# Substitutions in a helical minibinder against a bacterial DUF5063 protein

Our starting design was a 68-residue minibinder that laid its second and third helices against the target, a bacterial DUF5063 domain-containing protein.

The target sequence: MSEVDLHSLVFSKNVVEFVTVANEYCGLIEKVGHIPTEQNIKSLQKVLPLLYLKAALLPKTEKLLEDNLEKYVSELDYNIWQQRWLEALGEHDSYYEVFDPDIQFGEEMVTASISECLLDIYQDLKDFLNAYSLGNEEIMNDALYDCVSHFEDFWGQRLVNVLRPLHKLITEGIEFNADGGAKNDDKIEPGKGNPEWLDRFWGTHSDEE

The starting binder: SDEAEELVEKFMEKYPDSPTAGFLAQLMTKIIKKAKDNGSEDEEEAEEKIRAAIQLFPILAEITDDNQ

This is the structural model for those sequences.
């Protein structure tokens, strides 16, 4: 097939829209501790349904490269972001699962974690955005393949699950502890709402290339 | 034509401080450059993609607005 077909796929309307919403989601996750938690979860409540819709509209593709793409979010990065969300949500992080096929066969109530759901989604989206941002169409295609596969097998369910506890917290007007605590650890290099790849993309003008 | 480029310029002027708008603008610029290399059929398709993407962004901006 021609390169035009691959370009048309990875830059299709649905993919560009998904990438835009995914970038906004990841930016909201990374703002934990820097904006009020109530404000952040209200924004997430609105972004998550849109993210799900755009993910469900993504085209299916086939993997082109033999090697697996490298992950961007390390276990250390995941744990640090998750810890910040756990601190922001406090006692409200934990909730009981209501509908899970495995609950029908389980002997005990299943508890779940809002921070874990948010970070499971974040991890897959951030890995996708990092690979997509490289601008190589074969890598972008394989990142899309992985993202769609993981949406179907994993983080799509996490997304659906997390909407219920977020809805409850928002409608009940839960007040969270002060969110003015900036991170004090310089070892973490999260996106600050303006991802590093955006700076590279923007900076591909003559003086940076 | 240059209609797609004008759309991106107006978009950037409207949202100069948004990182997500900057991200989207760079994607749209890439789409325009490739379409010009490939010819008029691709330019028409590129304009459609750009209009759709630009129409999405006000929804995202509203979602994250502190006043909402």
């Amino acid at each position: 097939m021609s390169e035009v077909d691959l370009h048309s796929l990875v830059f299709s309307k649905n993919v560009v829209e998904f990438v835009t919403v995914a970038n906004e989601y990841c930016g909201l996750i990374e703002k934990v501790g820097h904006i009020p938690t109530e404000q952040n979860i209200k924004s997430l409540q609105k972004v998550l349904p849109l993210l799900y819709l755009k993910a469900a509209l993504l085209p299916k593709t086939e993997k082109l490269l033999e090697d697996n793409l490298e992950k961007y979010v390390s276990e250390l990065d995941y744990n640090i972001w998750q810890q910040r969300w756990l601190e922001a949500l406090g006692e409200h992080d934990s909730y009981y699962e209501v509908f899970d096929p495995d609950i029908q066969f389980g002997e005990e109530m299943v508890t779940a974690s809002i921070s874990e759901c948010l970070l499971d989604i974040y991890q897959d989206l951030k890995d996708f955005l990092n690979a997509y941002s490289l601008g190589n169409e074969e890598i972008m295609n394989d990142a899309l393949y992985d993202c769609v596969s993981h949406f179907e097998d994993f983080w799509g369910q996490r997304l659906v699950n997390v909407l219920r506890p977020l809805h409850k917290l928002i409608t009940e007007g839960i007040e969270f502890n002060a969110d003015g605590g900036a991170k004090n650890d310089d070892k973490i290099e999260p996106g600050k709402g303006n991802p590093e790849w955006l700076d590279r993309f923007w900076g591909t003008h003559s003086d940076e290339e | 034509s240059d209609e797609a480029e004008e759309l991106v310029e107006k978009f950037m002027e409207k949202y100069p401080d948004s990182p997500t708008a900057g991200f989207l603008a760079q994607l749209m610029t890439k789409i325009i450059k490739k379409a010009k290399d490939n010819g008029s059929e691709d330019e028409e398709e590129a304009e459609e993609k750009i209009r759709a993407a630009i129409q999405l962004f006000p929804i995202l901006a509203e979602i994250t607005d502190d006043n909402q």

On binder helix 2, T20 hydrogen-bonded to target N23 and E24, while F23, L27 and K30 met a hydrophobic surface that included target F11, V16, V19 and F201. On helix 3, L56, L60, I63 and T64 ran from target E17 across to V47.

Every structure here was computed, and every effect on binding was a judgment drawn from a modelled interface, with nothing measured. We compared each mutant with the parent sequence, meaning the best design up to that point.

## I63L

With I63L, the binder was predicted to be about on par with its parent. On helix 3, isoleucine had touched target S43, K46 and V47, whereas leucine reached only K46. Apparently the other two contacts counted for little. The parent stayed as it was.

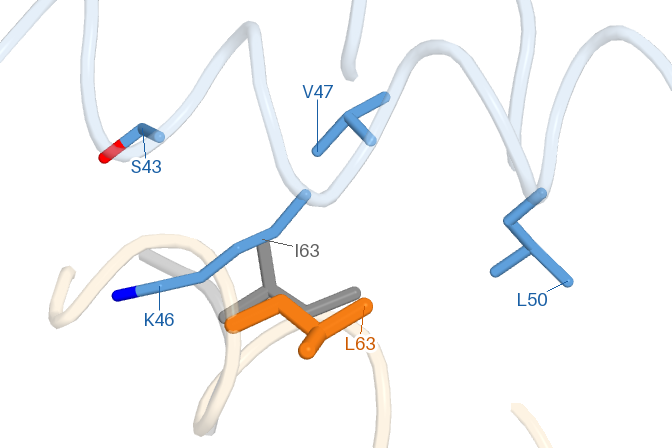
I63L beside target S43, K46, V47 and L50, with the old side chain in gray, the new one in orange and target residues in blue. Here and below, any dashes link polar atoms that lie close in one sampled model; the text goes by what most predictions agree on, which may be fewer bonds.

## L27I

For L27I, the predicted binding outlook was strongly positive. Leucine, on helix 2, had rested against target F11, V16 and F201, and isoleucine kept just the first two. Elsewhere, though, binder F23 gained target L129, and binder T20 and L56 both reached target T20. Isoleucine branches closer to the backbone, and that shape may have let its neighbours settle in. This mutant became the parent.

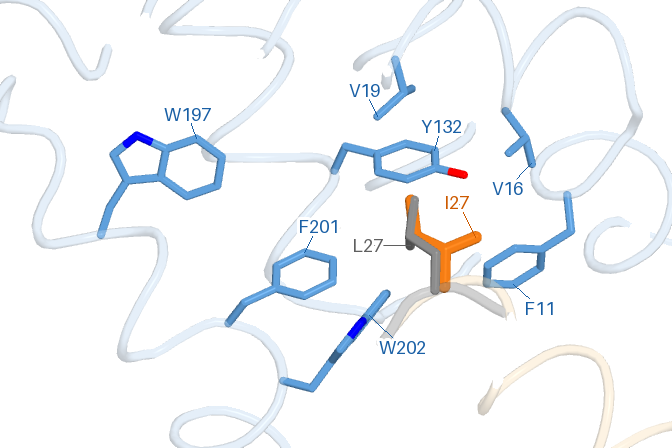
L27I among target F11, V16, V19, Y132 and F201.

## K30L, E41V and I63L

There was reason to expect that K30L, E41V and I63L together made binding weaker. Position 30 on helix 2 touched target F11 as either lysine or leucine, and position 41 on helix 3 had no lasting contact either way. Position 63 lost target S43, and binder L60 lost target E24. I63L had been neutral in the earlier parent, but we could not apportion the blame here. We kept none of the three.

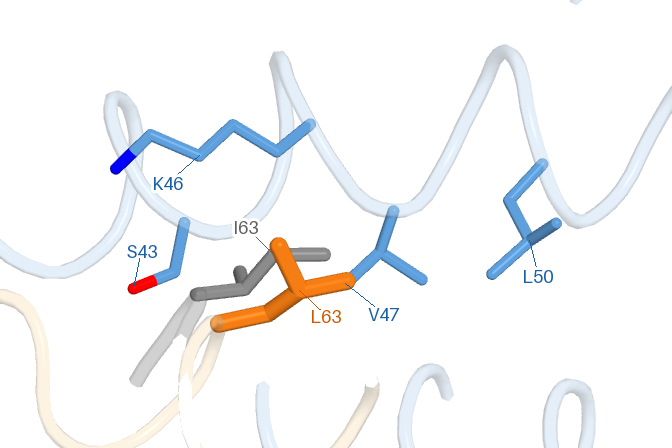
I63L, one of three substitutions, with target S43, K46, V47 and L50.

## N38K

N38K, placed in the parent sequence, left predicted binding roughly where it was. The asparagine on helix 2 had made no consistent contact, and the lysine only grazed target D5. Opposite charges attract, but a fleeting encounter at an exposed edge was probably worth little. The parent was unchanged.

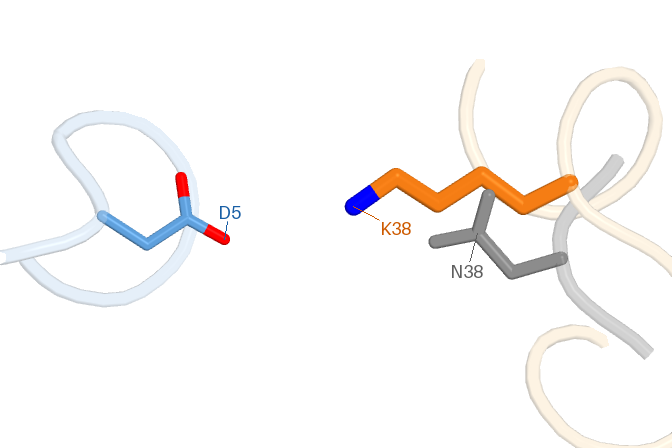
N38K and target D5.

## F23Y, K30N and K34S

When we made F23Y, K30N and K34S, all on helix 2, predicted binding went up. Tyrosine kept phenylalanine's contacts with target V19, N23 and L129, traded L198 for S133, and hydrogen-bonded to the L129 backbone. Position 30 left target F11 and, as asparagine, bonded to the S133 backbone. Where K34 had simply leaned on target H7, serine bonded to H7 and E137 and touched F11.

The binder also shifted, bringing its L24 against target T20 and its T20 backbone into a hydrogen bond with target N23. The new polar anchors plausibly favored this placement, though this mutant could not separate their contributions. All three were carried forward.

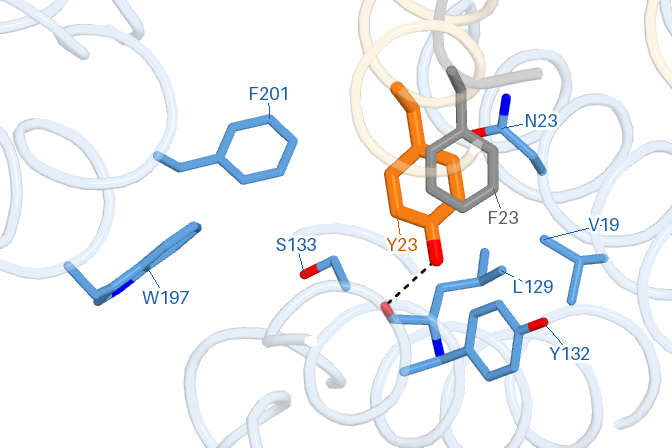
F23Y, one of three substitutions, among target V19, N23, L129, Y132 and S133.

## N30D

N30D gave a binder likely to be looser than its parent. The hydrogen bond to the target S133 backbone disappeared, and aspartate lay against F11 instead. The pose moved too, undoing the new contacts of binder T20 and L24. Asparagine's amide can donate a hydrogen bond to a backbone carbonyl and a charged aspartate cannot, which may explain the difference. N30 stayed.

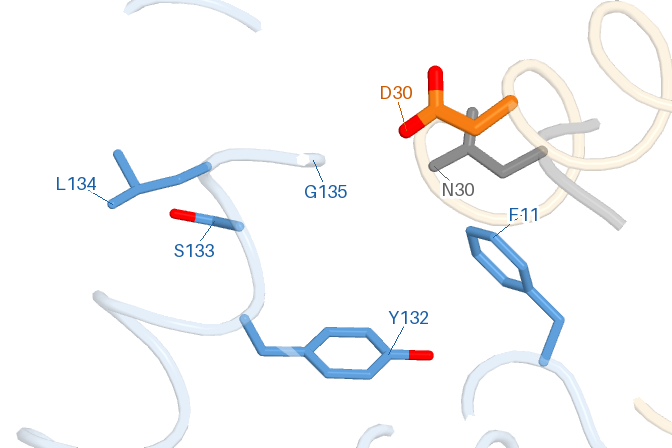
N30D with target F11, Y132, S133, L134 and G135.

## L24Y, S34A and L56H

For L24Y, S34A and L56H, the predicted outlook was strongly negative. In the parent, L24 on helix 2 and L56 on helix 3 both touched target T20, L56 also met E17, and S34 bonded to H7 and E137. The mutant could not be placed reliably, so we had no new contacts to read. Crowding by the two rings or loss of the serine hydroxyl could each have contributed. We discarded all three.

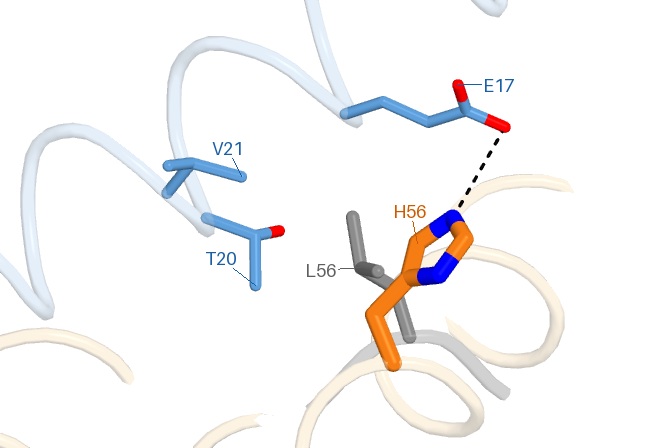
L56H, one of three substitutions, with target E17, T20 and V21.

## Y23F

There was reason to expect much weaker binding from Y23F, which reversed one earlier substitution. Phenylalanine still touched target V19, N23, L129 and S133, but the hydrogen bond to the L129 backbone was gone. The two side chains differ by just a hydroxyl, so this was good evidence that the bond mattered in this parent. We kept the tyrosine.

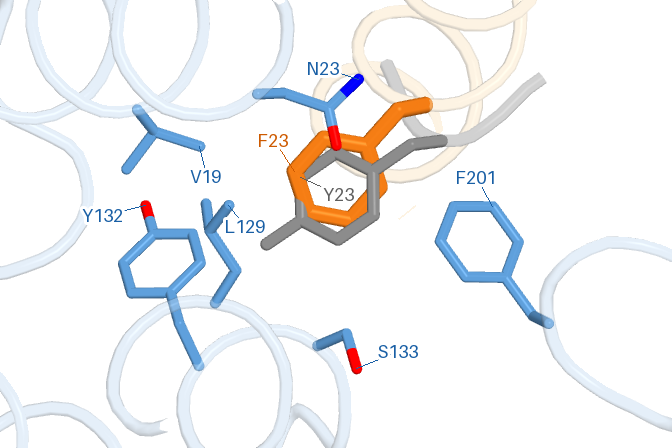
Y23F among target V19, N23, L129, Y132 and S133.

## I27Q

I27Q shifted predicted binding sharply for the worse. Since the change of pose, isoleucine had been nestled against target Y132 and S133, and with glutamine no dependable arrangement emerged. Considering leucine as well, we inferred that this site suited a compact, branched hydrophobe and had little to offer a flexible amide. I27 remained.

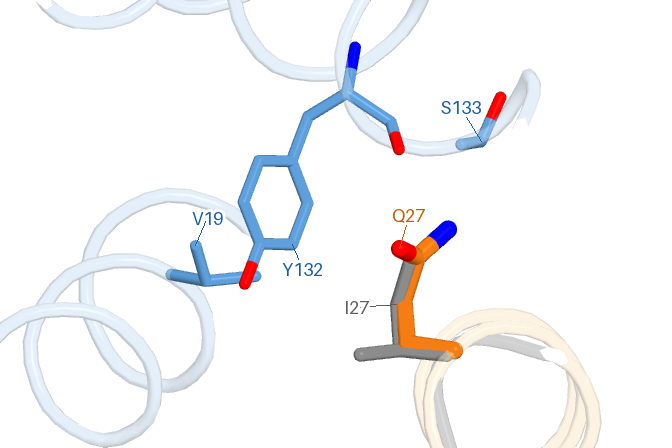
I27Q laid onto the parent's pose, beside target V19, Y132 and S133.

## F57L

When we made F57L, predicted binding dropped steeply. This helix 3 phenylalanine had only brushed target T20 and E24, and leucine made no persistent contact, hardly enough to explain so large an effect. But binder T20 lost its backbone bond to target N23, and I27 regained target F11. Perhaps the ring had braced the binder's helices in their working position. We retained F57.

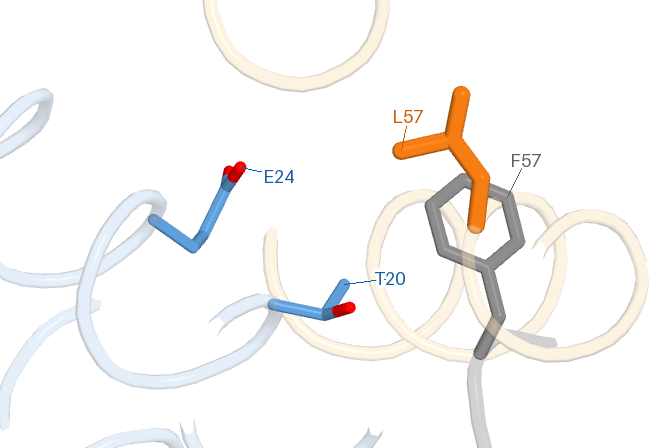
F57L with target T20 and E24.

## T64M

T64M gave a binder predicted to be far looser than its parent. Threonine, late in helix 3, had hydrogen-bonded to target E24 and fitted against E24, L28 and S43. Methionine kept only L28. Binder N67 picked up bonds to target S43 and K46, but these evidently did not compensate. The site seemed to need a small side chain with a hydroxyl for the carboxylate, and T64 stayed.

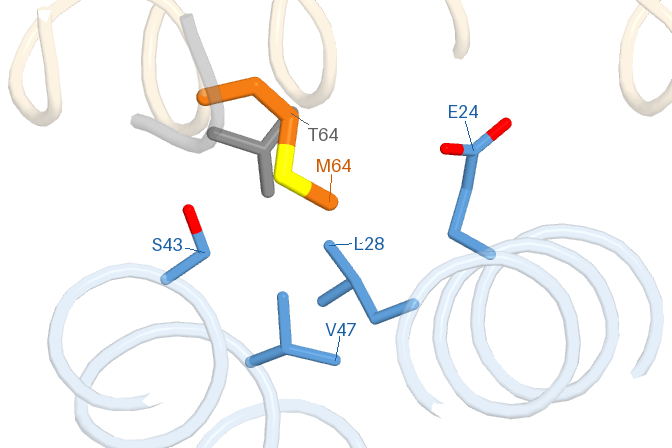
T64M among target E24, L28, S43 and V47.

## K49Q

The predicted outlook for K49Q was strongly positive. Lysine, on helix 3, had already bonded to target H7 and lain against F11. Glutamine did both and added a hydrogen bond to the F11 backbone, while binder E45 gained one to target S8. An amide can donate and accept at once, which probably helped it bridge the two partners. This mutant became the parent.

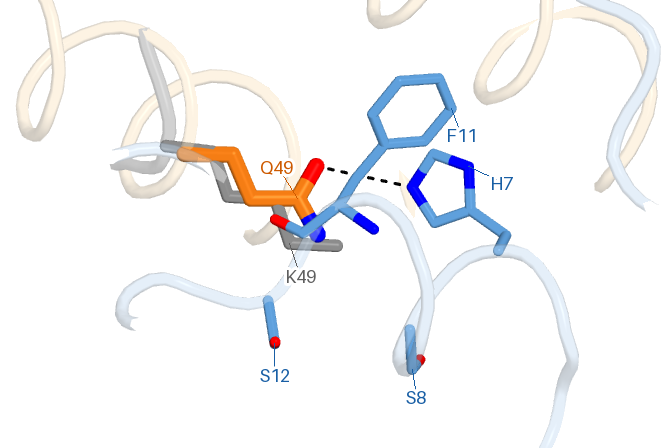
K49Q with target H7, S8, F11 and S12.

## L56Q

There was reason to expect that L56Q weakened binding. Leucine had covered target E17 and T20, and glutamine kept E17 while hydrogen-bonding to T20. However, binder L24 lost target T20, and binder T20 lost its backbone bond to target N23. The new bond seemed a poor exchange for nonpolar contact, so L56 stayed.

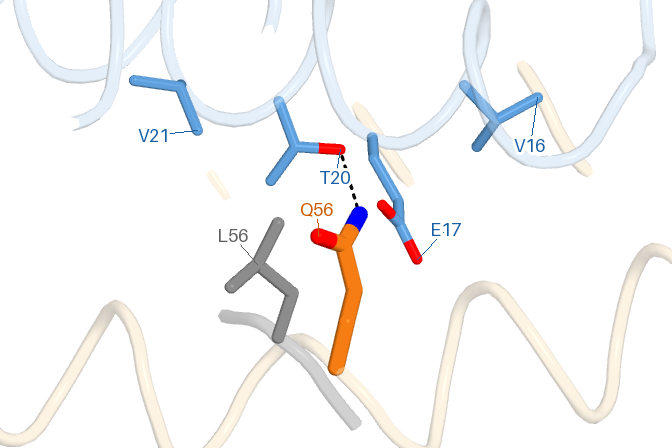
L56Q with target V16, E17, T20 and V21.

## T20A, L56K and I63R

T20A, L56K and I63R, placed together in the parent, moved predicted binding far downward, and no trustworthy pose was found. Alanine removed the binder hydroxyl that had bonded to target E24. Lysine put a charge where leucine had covered target E17 and T20, and arginine put one beside target K46, where it might be repelled. Any of these could have hurt, and none was kept.

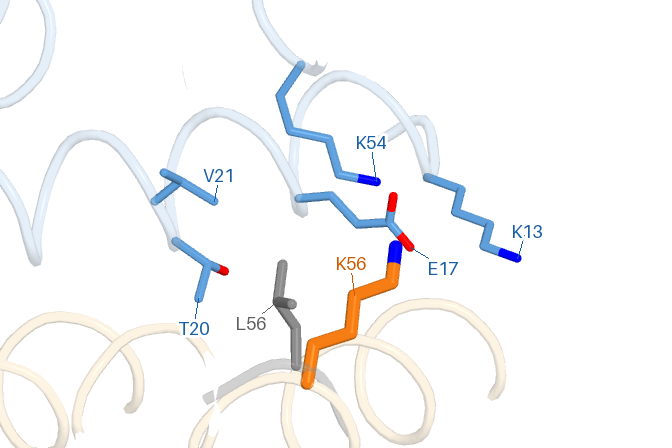
L56K, one of three substitutions, laid onto the parent's pose near target K13, E17, T20, V21 and K54.

## N67V

When we made N67V, predicted binding stayed about level. Neither asparagine nor valine held a contact from this loop at the binder's end, so the target presumably had little way to tell them apart. The parent stood.

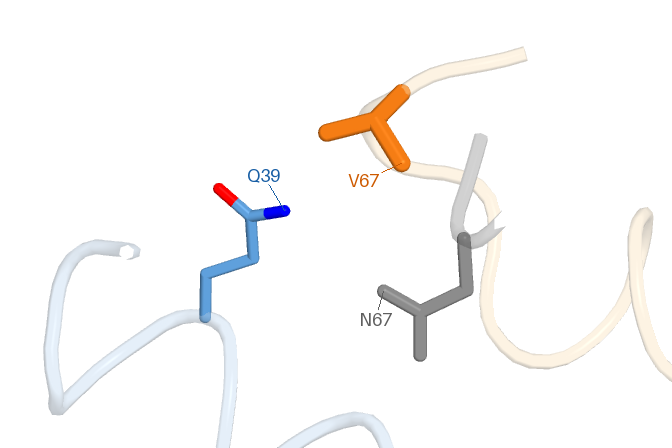
N67V near target Q39, with the old binder laid onto the new pose.

## I63M

With I63M, the binder was likely on par with its parent. Methionine touched target K46 as isoleucine had, and the binder backbone added a hydrogen bond to that lysine, with no clear benefit. As with leucine, the position seemed tolerant of another hydrophobe. We kept I63.

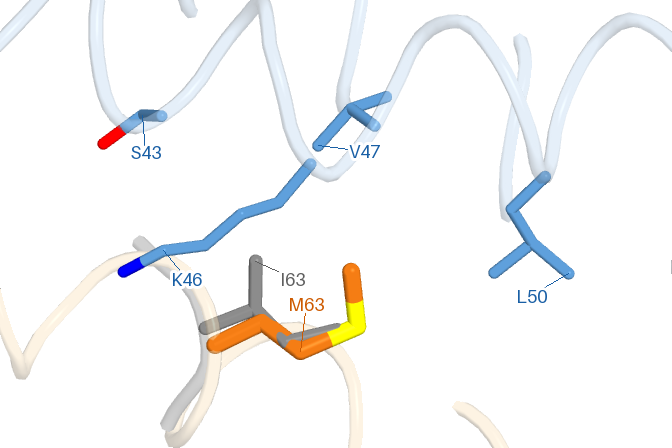
I63M with target S43, K46, V47 and L50.

## The final design

The best design was the K49Q mutant, which also carried L27I, F23Y, K30N and K34S. It was predicted to bind far better than the start, with a confidently modelled interface.

Its sequence: SDEAEELVEKFMEKYPDSPTAGYLAQIMTNIIKSAKDNGSEDEEEAEEQIRAAIQLFPILAEITDDNQ

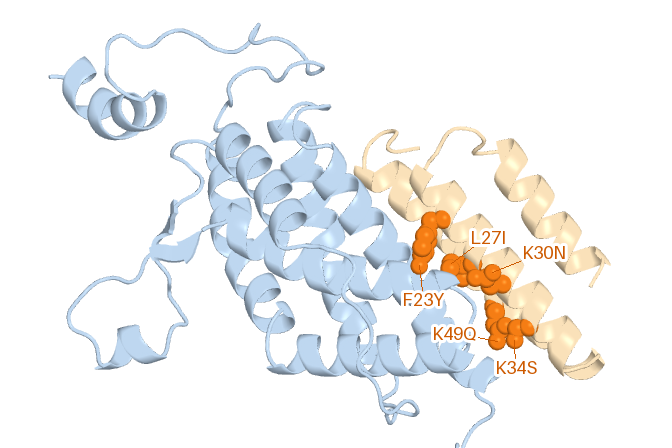
The final complex, with the target in pale blue, the binder in pale orange and the side chains that differ from the start as orange spheres.

## What this target wanted from a binder

The predictions favored polar groups that reached the target's backbone: binder Y23 to L129, N30 to S133 and Q49 to F11. They also favored small hydroxyl side chains, most clearly binder T64 against target E24. Binder T20 at the same glutamate, and S34 at target H7 and E137, fitted that pattern but were never changed alone.

Among these anchors, the preferred binder side chains were hydrophobic: isoleucine at 27 against target Y132 and S133, leucine at 56 over target E17 and T20, and phenylalanine at 57, probably as a brace. Positions 38 and 67 tolerated the substitutions tried, and 63 accepted leucine or methionine.

The predictions argued against removing the hydroxyl at 23, placing an acid at 30, putting glutamine at 27 or 56, shrinking 57, or replacing T64 with a long hydrophobe. An added hydrogen bond appeared to pay only when the surrounding fit survived.